# Shaping a minibinder against human Stonin-2

The target, from human Stonin-2 (STON2): EEEITVDVRDEFSGIVSKGDNQILQHHVLTRIHILSFLSGLAECRLGLNDILVKGNEIVLRQDIMPTTTTKWIKLHECRFHGCVDEDVFHNSRVILFNPLDACRFELMRFRTVFAEKTLPFTLRTATSVNGAEVEVQSWLRMSTGFSANRDPLTQVPCENVMIRYPVPSEWVKNFRRESVLGEKSLKAKVNRGASFGSTSVSGSEPVMRVTLGTAKYEHAFNSIVWRINRLPDKNSASGHPHCFFCHLELGSDREVPSRFANHVNVEFSMPTTSASKASVRSISVEDKTDVRKWVNYSAHYSYQVALGSIW

The starting design, an 81-residue minibinder: KTKTVELKVEGMDGLSKEAFRDAMKILEALSKLPGVESVRIFIEDGTVYVIYDPSKTSPEEIIKAIEEAGFKAELVSVEEK

The predicted pose of the binder on its target:
Amino acid sequence: EEEITVDVRDEFSGIVSKGDNQILQHHVLTRIHILSFLSGLAECRLGLNDILVKGNEIVLRQDIMPTTTTKWIKLHECRFHGCVDEDVFHNSRVILFNPLDACRFELMRFRTVFAEKTLPFTLRTATSVNGAEVEVQSWLRMSTGFSANRDPLTQVPCENVMIRYPVPSEWVKNFRRESVLGEKSLKAKVNRGASFGSTSVSGSEPVMRVTLGTAKYEHAFNSIVWRINRLPDKNSASGHPHCFFCHLELGSDREVPSRFANHVNVEFSMPTTSASKASVRSISVEDKTDVRKWVNYSAHYSYQVALGSIW
Amino acid sequence: KTKTVELKVEGMDGLSKEAFRDAMKILEALSKLPGVESVRIFIEDGTVYVIYDPSKTSPEEIIKAIEEAGFKAELVSVEEK
């Protein structure tokens, strides 16, 4: 059966402010992939919500895709697969191409901007440094419009949320193997992944606590990582914070590091939505009327929350 | 302050490569005409909507531009925004 699938993936990156997570700088990279099963020589036309197209469209009514946004976006630094006729794009902003058959490939990519004023949640972080002791606390709150509402089944979630707190190497030596709290693991909110490697004279192990998800030190990131499978959670009322707490202590005979983390890394995915509101307005297949047409949207976010210089 | 004119272009069949190419020619011709703000062409039947500034152009000038590009166009309606 004849079909074409268009995958639109946004990759948001940036830096946000400490308390209220205002976006200080950012960019979005959008990649569009095609997977098609089309007989014969298939010539396809893809129309995006490109601001330079606004109002200037050549379409078949059958080719109009469901409206996902009223916004028009700027496309910067467009790059195309060799199957795209770039002259047509430069003259009309229509992406004209002959797809590779039965092979998923990247049709194009471009840079654009985040379409909203606020991110799905805010992460407020406070640190307290007192000599060889550090306490880190974070409060995660769903932004207005993203909290639990009347119909959580229609709300687009943030999935696989990862919040990373970089830890200087000097502090890592004091991380200990998680104790036998495994017998109490059904309590769910105590961090169980603290690493072993105790050389601490004080004997104190890091204390980590979360009200949602898990937290442990992950060597791959040189960070304590707070992981949350899905937001909003069933308990994510508007304004309700989800909390992270960590206490780290160096031994008395250790040199205090000259620096501690000046940022926190946040990463998550959102299915079925775009960060830029990039949208496929039309899909045409030359000389065919019975093509099944699918458009999928997804967004991945990776940004830093600035904490400023602690020391 | 803008108006929308609906036109019908003869001989346009959206299932042919010629229809798309013809639509591109019409769009190019109208994009050169001062006062034309947007052009939407439905190639299956030749319906064309043009949003324009009536102080700079008119349906008659729009039709003339299409005819100079080699196509016949008929006025269907004009609406104010």
């Amino acid at each position: 059966e004849e079909e074409i699938t268009v995958d639109v993936r946004d990759e948001f990156s940036g830096i946000v402010s400490k308390g209220d997570n205002q976006i200080l700088q950012h960019h979005v990279l959008t990649r569009i992939h095609i997977l098609s099963f089309l007989s014969g020589l298939a010539e396809c036309r893809l129309g995006l919500n490109d601001i330079l197209v606004k109002g200037n469209e050549i379409v078949l009514r059958q080719d109009i895709m469901p409206t996902t946004t009223t916004k028009w976006i700027k496309l910067h630094e467009c790059r195309f697969h060799g199957c795209v006729d770039e002259d047509v794009f430069h003259n009309s902003r229509v992406i004209l191409f002959n797809p590779l058959d039965a092979c998923r490939f990247e049709l194009m990519r471009f840079r654009t901007v985040f379409a909203e004023k606020t991110l799905p949640f805010t992460l407020r972080t406070a640190t307290s440094v007192n000599g060889a002791e550090v306490e880190v606390q974070s409060w995660l709150r769903m932004s207005t419009g993203f909290s639990a509402n009347r119909d959580p089944l229609t709300q687009v979630p943030c999935e696989n949320v990862m919040i990373r707190y970089p830890v200087p190497s000097e502090w890592v030596k004091n991380f200990r193997r998680e104790s036998v709290l495994g017998e109490k693991s059904l309590k769910a909110k105590v961090n169980r992944g603290a690493s072993f490697g105790s050389t601490s004279v004080s004997g104190s192990e890091p204390v980590m606590r979360v009200t949602l998800g898990t937290a442990k030190y992950e060597h791959a990131f040189n960070s304590i990582v707070w992981r949350i499978n899905r937001l909003p959670d069933k308990n994510s009322a508007s304004g309700h914070p989800h909390c992270f707490f960590c206490h780290l202590e160096l031994g008395s005979d250790r040199e205090v590091p000259s620096r501690f983390a000046n940022h926190v890394n946040v990463e998550f995915s959102m299915p079925t939505t775009s960060a830029s509101k990039a949208s496929v307005r039309s899909i045409s297949v030359e000389d065919k009327t019975d093509v099944r047409k699918w458009v999928n949207y997804s967004a991945h976010y990776s940004y830093q929350v600035a904490l400023g210089s602690i020391w | 302050k803008t108006k929308t004119v609906e036109l019908k272009v003869e001989g346009m069949d959206g299932l042919s490569k010629e229809a798309f190419r013809d639509a591109m020619k019409i769009l190019e011709a109208l994009s050169k005409l001062p006062g034309v703000e947007s052009v939407r062409i439905f190639i299956e039947d030749g319906t064309v909507y043009v949003i324009y500034d009536p102080s700079k152009t008119s349906p008659e000038e729009i039709i003339k531009a299409i005819e100079e590009a080699g196509f016949k166009a008929e006025l269907v309606s004009v609406e104010e925004k």

The site centres on the target stretch from Gly55 to Arg61. The binder's second strand pairs with it, with binder Val39, Ile41 and Ile43 making backbone hydrogen bonds to target Gly55, Glu57 and Val59. The binder's first helix covers target Ile58 and reaches target Arg45 and Glu286, while binder Glu44 and Asp45 form salt bridges with target Arg61.

All structures are computed rather than measured, as is every verdict on whether binding rises, falls or holds. Each trial makes mutations in the best binder so far, called the reference.

## The binder's loops and pairing strand

What does L15N/K17Y/V39A/D45W do to the starting design?

It brings a predicted loss, and the start remains the reference. Binder Asn15 makes several new hydrogen bonds, including to target Arg45 and Ser284, but Trp45 gives up the salt bridge to target Arg61 and lies against target Gln62. Binder Ala39 loses a hydrogen bond to target Asn56, and the whole binder shifts. The new bonds may not repay what is lost along the strand, though no single mutation can be blamed.

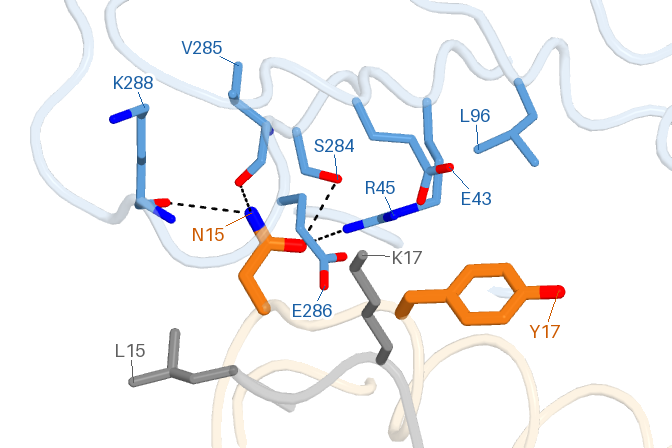
L15N and K17Y near target Arg45, Ser284 and Glu286, with old side chains gray, new ones orange and target residues blue. Here and below, any dashes link polar atoms that lie close in one sampled model; the text counts only contacts that most of the models share.

How does F20E/S38H/I43L fare?

Predicted binding is about the same, so the reference stays. Binder Phe20 rests on target Arg45 and Ile58, whereas Glu20 finds no lasting partner. On the strand, binder His38 adds hydrogen bonds to target Gly55 and Glu57 and touches target Trp72. Binder Leu43 keeps the backbone pairing, but its neighbour Glu44 loses a salt bridge. These changes may roughly cancel.

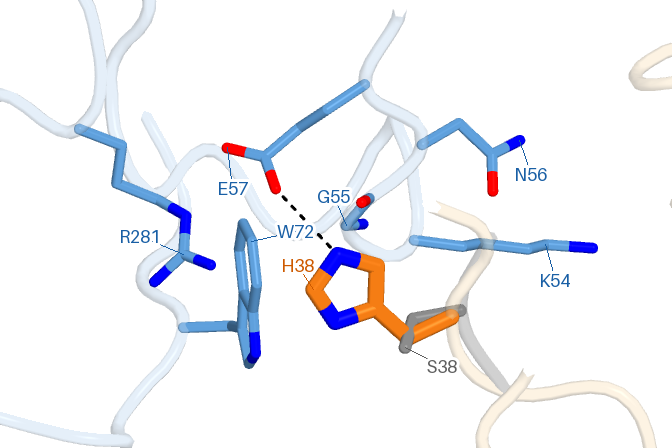
S38H near target Gly55, Glu57 and Trp72, with the old binder laid onto the new pose.

What comes of L15P/S16T/F20W/I41V?

The result is a predicted gain, and all four mutations enter the reference. Binder Pro15 settles against target Leu60, where Leu15 only grazed target Asp287 and Thr289. Binder Trp20 and Val41 keep their predecessors' partners, and Thr16 makes no stable contact. Proline may stiffen the loop, and the larger tryptophan ring may cover target Arg45 and Ile58 more fully, but their contributions cannot be separated.

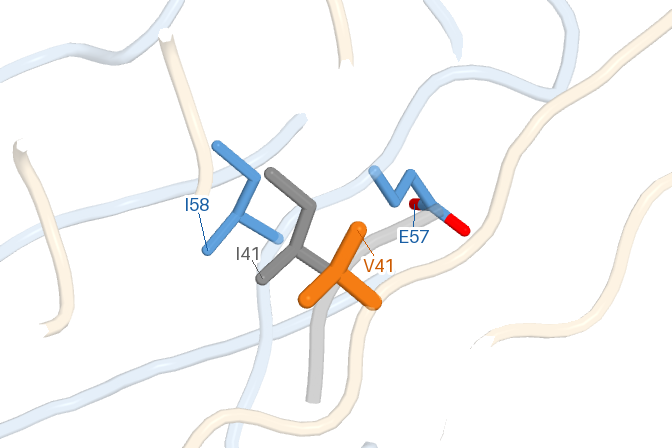
I41V beside target Glu57 and Ile58.

## Around target Asn56 and Ile58

Does M24R/K25E/L27M change anything?

By the model, binding hardly moves, and the set is not kept. Binder Met27 touches target Glu57 as well as Asn56 and Ile58, the two that leucine reached. Binder Arg24 still lies on target Ile58 but brings a positive charge near target Arg45, while binder Glu25 stays out of contact. Repulsion could be offsetting better packing.

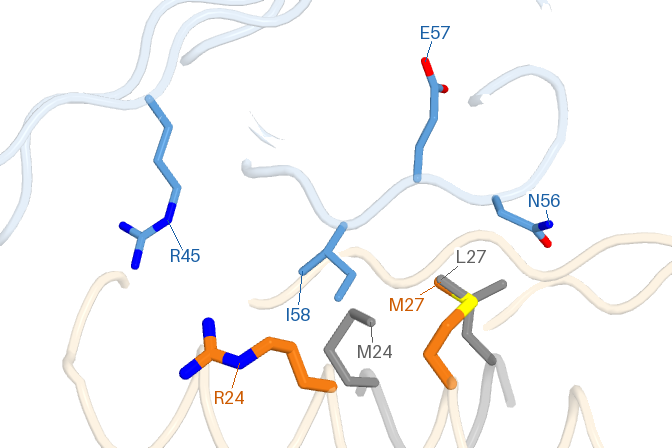
L27M and M24R with target Arg45, Asn56, Glu57 and Ile58.

What happens with W20Y/D45W?

The design is far less likely to bind, by the model, and is set aside. Binder Tyr20 meets target Arg45 and Ile58, as tryptophan did. Binder Trp45, however, only brushes target Arg61, where aspartate made a salt bridge, and binder Glu44 stops packing against that arginine. D45W has now appeared in two predicted losses, which suggests the acidic side chain matters, although tyrosine may share responsibility here.

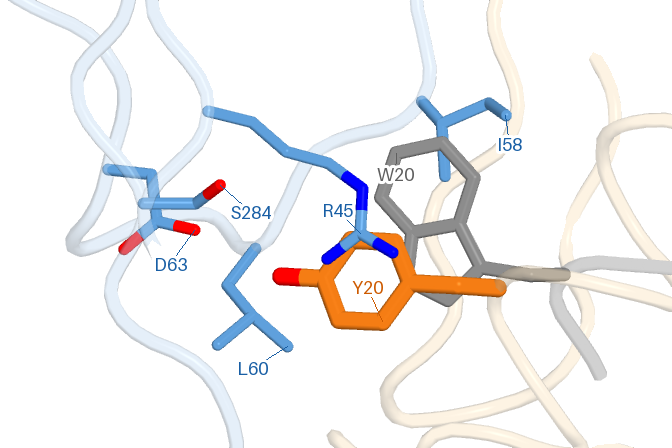
W20Y among target Arg45, Ile58, Leu60 and Ser284.

What does the charge reversal E37K do alone?

It leaves predicted binding essentially level, and the reference stands. Whether glutamate or lysine, binder residue 37 only skims target Lys54 and Asn56, so its charge probably matters little.

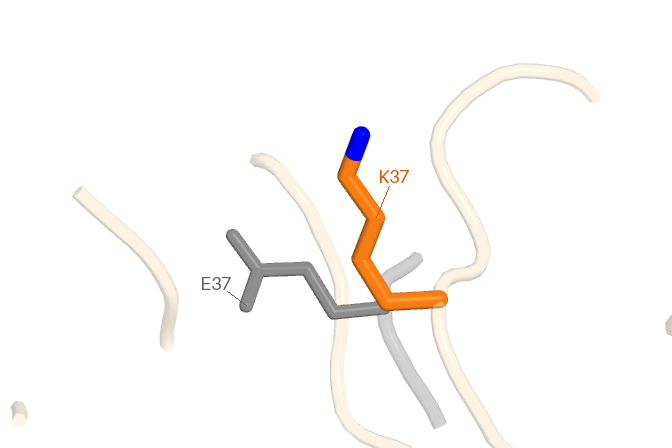
E37K, with no target residue close enough to be drawn.

And L27M alone?

This is a predicted gain, and Met27 joins the reference. It keeps leucine's contacts with target Asn56 and Ile58 and adds Glu57. The credit belongs to this one mutation, plausibly because a longer, unbranched side chain can mould itself along the target strand.

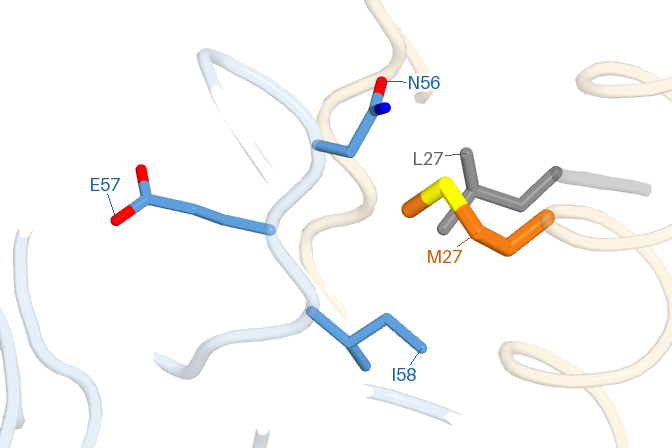
L27M against target Asn56, Glu57 and Ile58.

Where does W20H/S38N lead?

There is no clear predicted change, and neither mutation is retained. Binder His20 hydrogen-bonds to target Arg45 but loses tryptophan's contact with target Ile58. Binder Asn38 hydrogen-bonds to target Lys54, Gly55 and Asn56, where serine simply rested on Gly55. Added polar contacts may make up for reduced nonpolar cover.

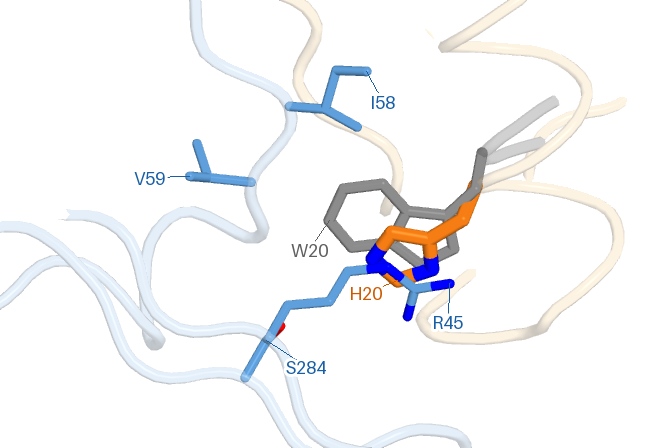
W20H with target Arg45, Ile58, Val59 and Ser284.

How does M24R/K25E/E37K compare with the reference?

The two are about equally likely to bind, by the model, so the reference holds. Binder Arg24 largely withdraws from target Ile58, which methionine covered, while binder Glu25 and Lys37 contribute little or no contact. With Met27 already present, M24R/K25E shows no clear cost here, which weakens the earlier idea that Arg24 cancels its benefit.

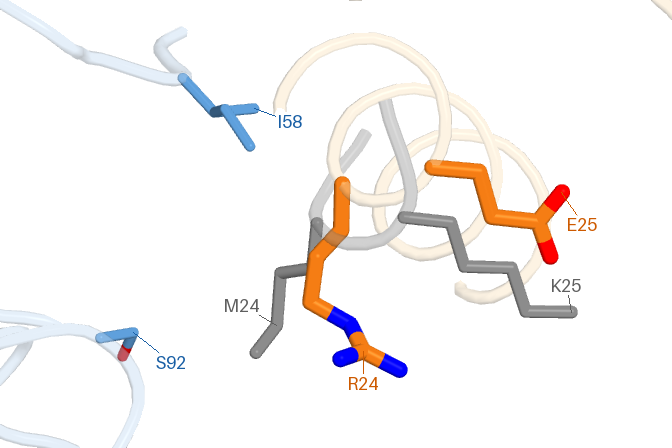
M24R and K25E with target Ile58 and Ser92.

## The length of the helix and its flanking loops

What is the effect of K17R/M24Y/S31Q/E37K?

A slight predicted gain makes this the new reference. Binder Arg17 forms salt bridges with target Glu43 and Glu286, where lysine only leaned on Glu286. Binder Tyr24 keeps the contact with target Ile58, reaches target Val94 and hydrogen-bonds to target Arg45. Binder Gln31 spans a gap that serine did not, bonding to target Asn56, while binder Lys37 remains peripheral. Any of the helix mutations could account for the small benefit.

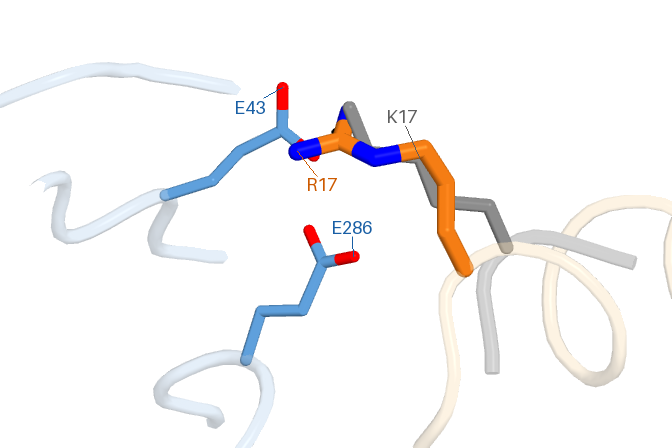
K17R with target Glu43 and Glu286.

What follows from E18R/R21E/Y24F?

Predicted binding holds steady, and the reference is unchanged. Binder positions 18 and 21 have no lasting target contact before or after. Lacking the hydroxyl, binder Phe24 loses the bond to target Arg45, and it also leaves target Val94 while staying on Ile58. Binder Gln31 loses its hydrogen bond too, so neither bond appears essential.

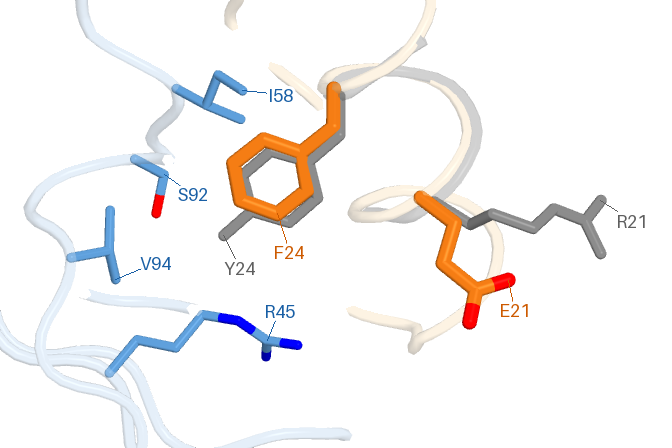
Y24F and R21E with target Arg45, Ile58, Ser92 and Val94.

What about R21E/Y24L/V41I?

The model finds little difference, and these mutations are left behind. Of tyrosine's partners, binder Leu24 retains only target Ile58, and binder Glu21 again touches nothing steadily. Binder Ile41 makes the same backbone bonds and packing contact as valine. Both are branched residues that suit a strand, and their similarity here hints that I41V was not the main source of the earlier predicted gain.

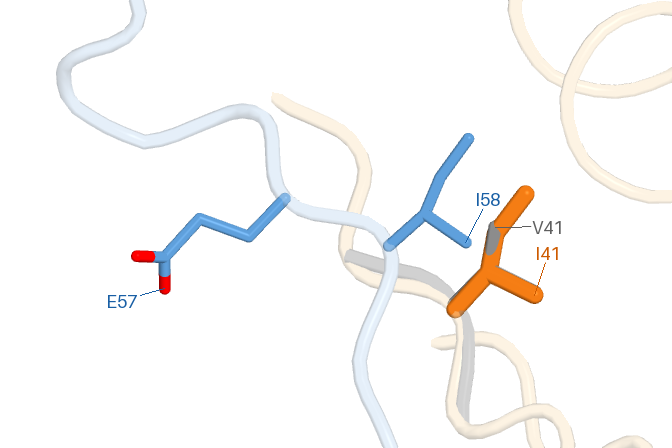
V41I beside target Glu57 and Ile58.

How does the design respond to P15Y/Y24M?

It becomes less likely to bind, by the model, and the pair is dropped. Binder Tyr15 still meets target Leu60 but lacks proline's contact with target Thr289 and its backbone bond to target Asp287. Binder Met24 keeps target Ile58 and trades Arg45 and Val94 for Ser92. Since other replacements for Tyr24 were tolerated, losing proline seems the likelier cause, though methionine may contribute.

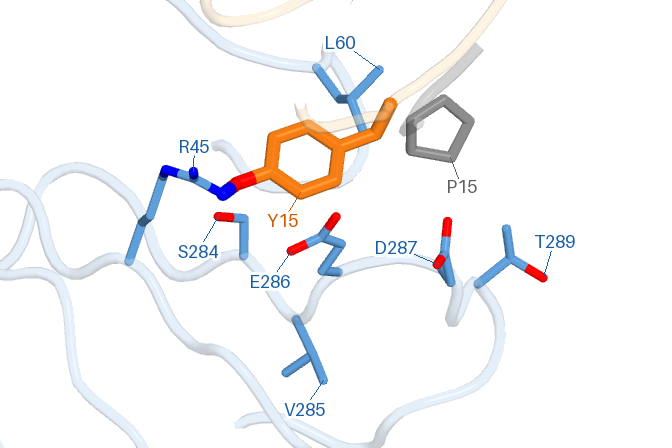
P15Y near target Leu60, Asp287 and Thr289.

What does R21E/Y24M/I43M bring?

It gives a slight predicted loss and is not carried forward. Binder Met43 preserves the contacts with target Val59 and Leu60 and adds Ile58. Binder Met24 keeps only target Ile58, binder Glu21 stays clear of the target, and binder Arg17 loses its salt bridge and backbone bond to target Glu286. A looser hold by the helix may outweigh the extra packing, but the contacts do not single out a mutation.

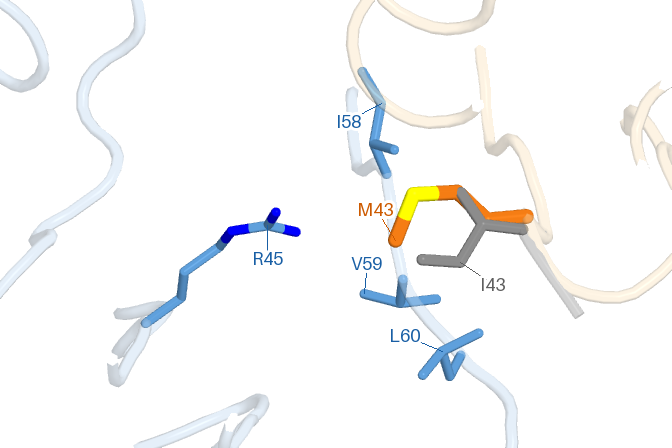
I43M with target Arg45, Ile58, Val59 and Leu60.

## The whole interface

The best design is the reference formed by K17R/M24Y/S31Q/E37K, which also carries L15P/S16T/F20W/I41V and L27M. It shows a large predicted gain over the start, and its modelled interface is a confident one.

Its sequence: KTKTVELKVEGMDGPTREAWRDAYKIMEALQKLPGVKSVRVFIEDGTVYVIYDPSKTSPEEIIKAIEEAGFKAELVSVEEK

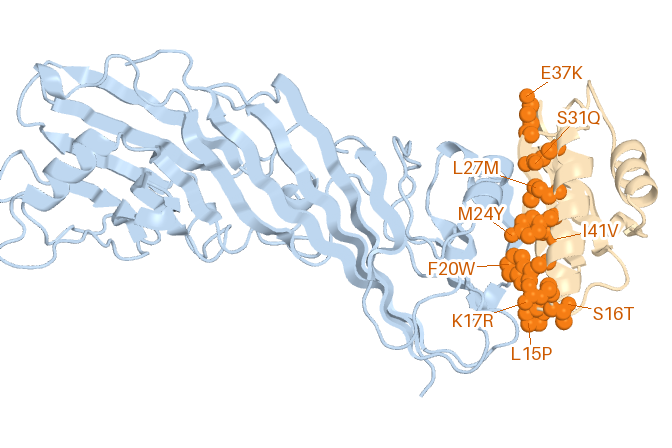
The final complex, with the target pale blue, the binder pale orange and side chains that differ from the start as orange spheres.

The predictions favor a binder whose residues 39, 41 and 43 pair through the backbone with target Gly55, Glu57 and Val59, with valine or isoleucine at 41. The helix should cover target Ile58, and methionine at binder position 27 is the only choice shown to give a predicted gain alone. Binder Trp20 and Tyr24 complete that cover, although both positions accept other side chains in some combinations.

At the edges, the favored binder has proline at 15 against target Leu60 and Thr289, arginine at 17 near target Glu43 and Glu286, and acidic residues at 44 and 45 facing target Arg61. The evidence for these comes from grouped mutations, as does the case for avoiding tryptophan at binder position 45 and asparagine or tyrosine at 15. Charge reversals at binder positions 18, 21, 25 and 37 offer no evident predicted benefit, and neither do extra hydrogen bonds bought at the expense of existing packing or salt bridges.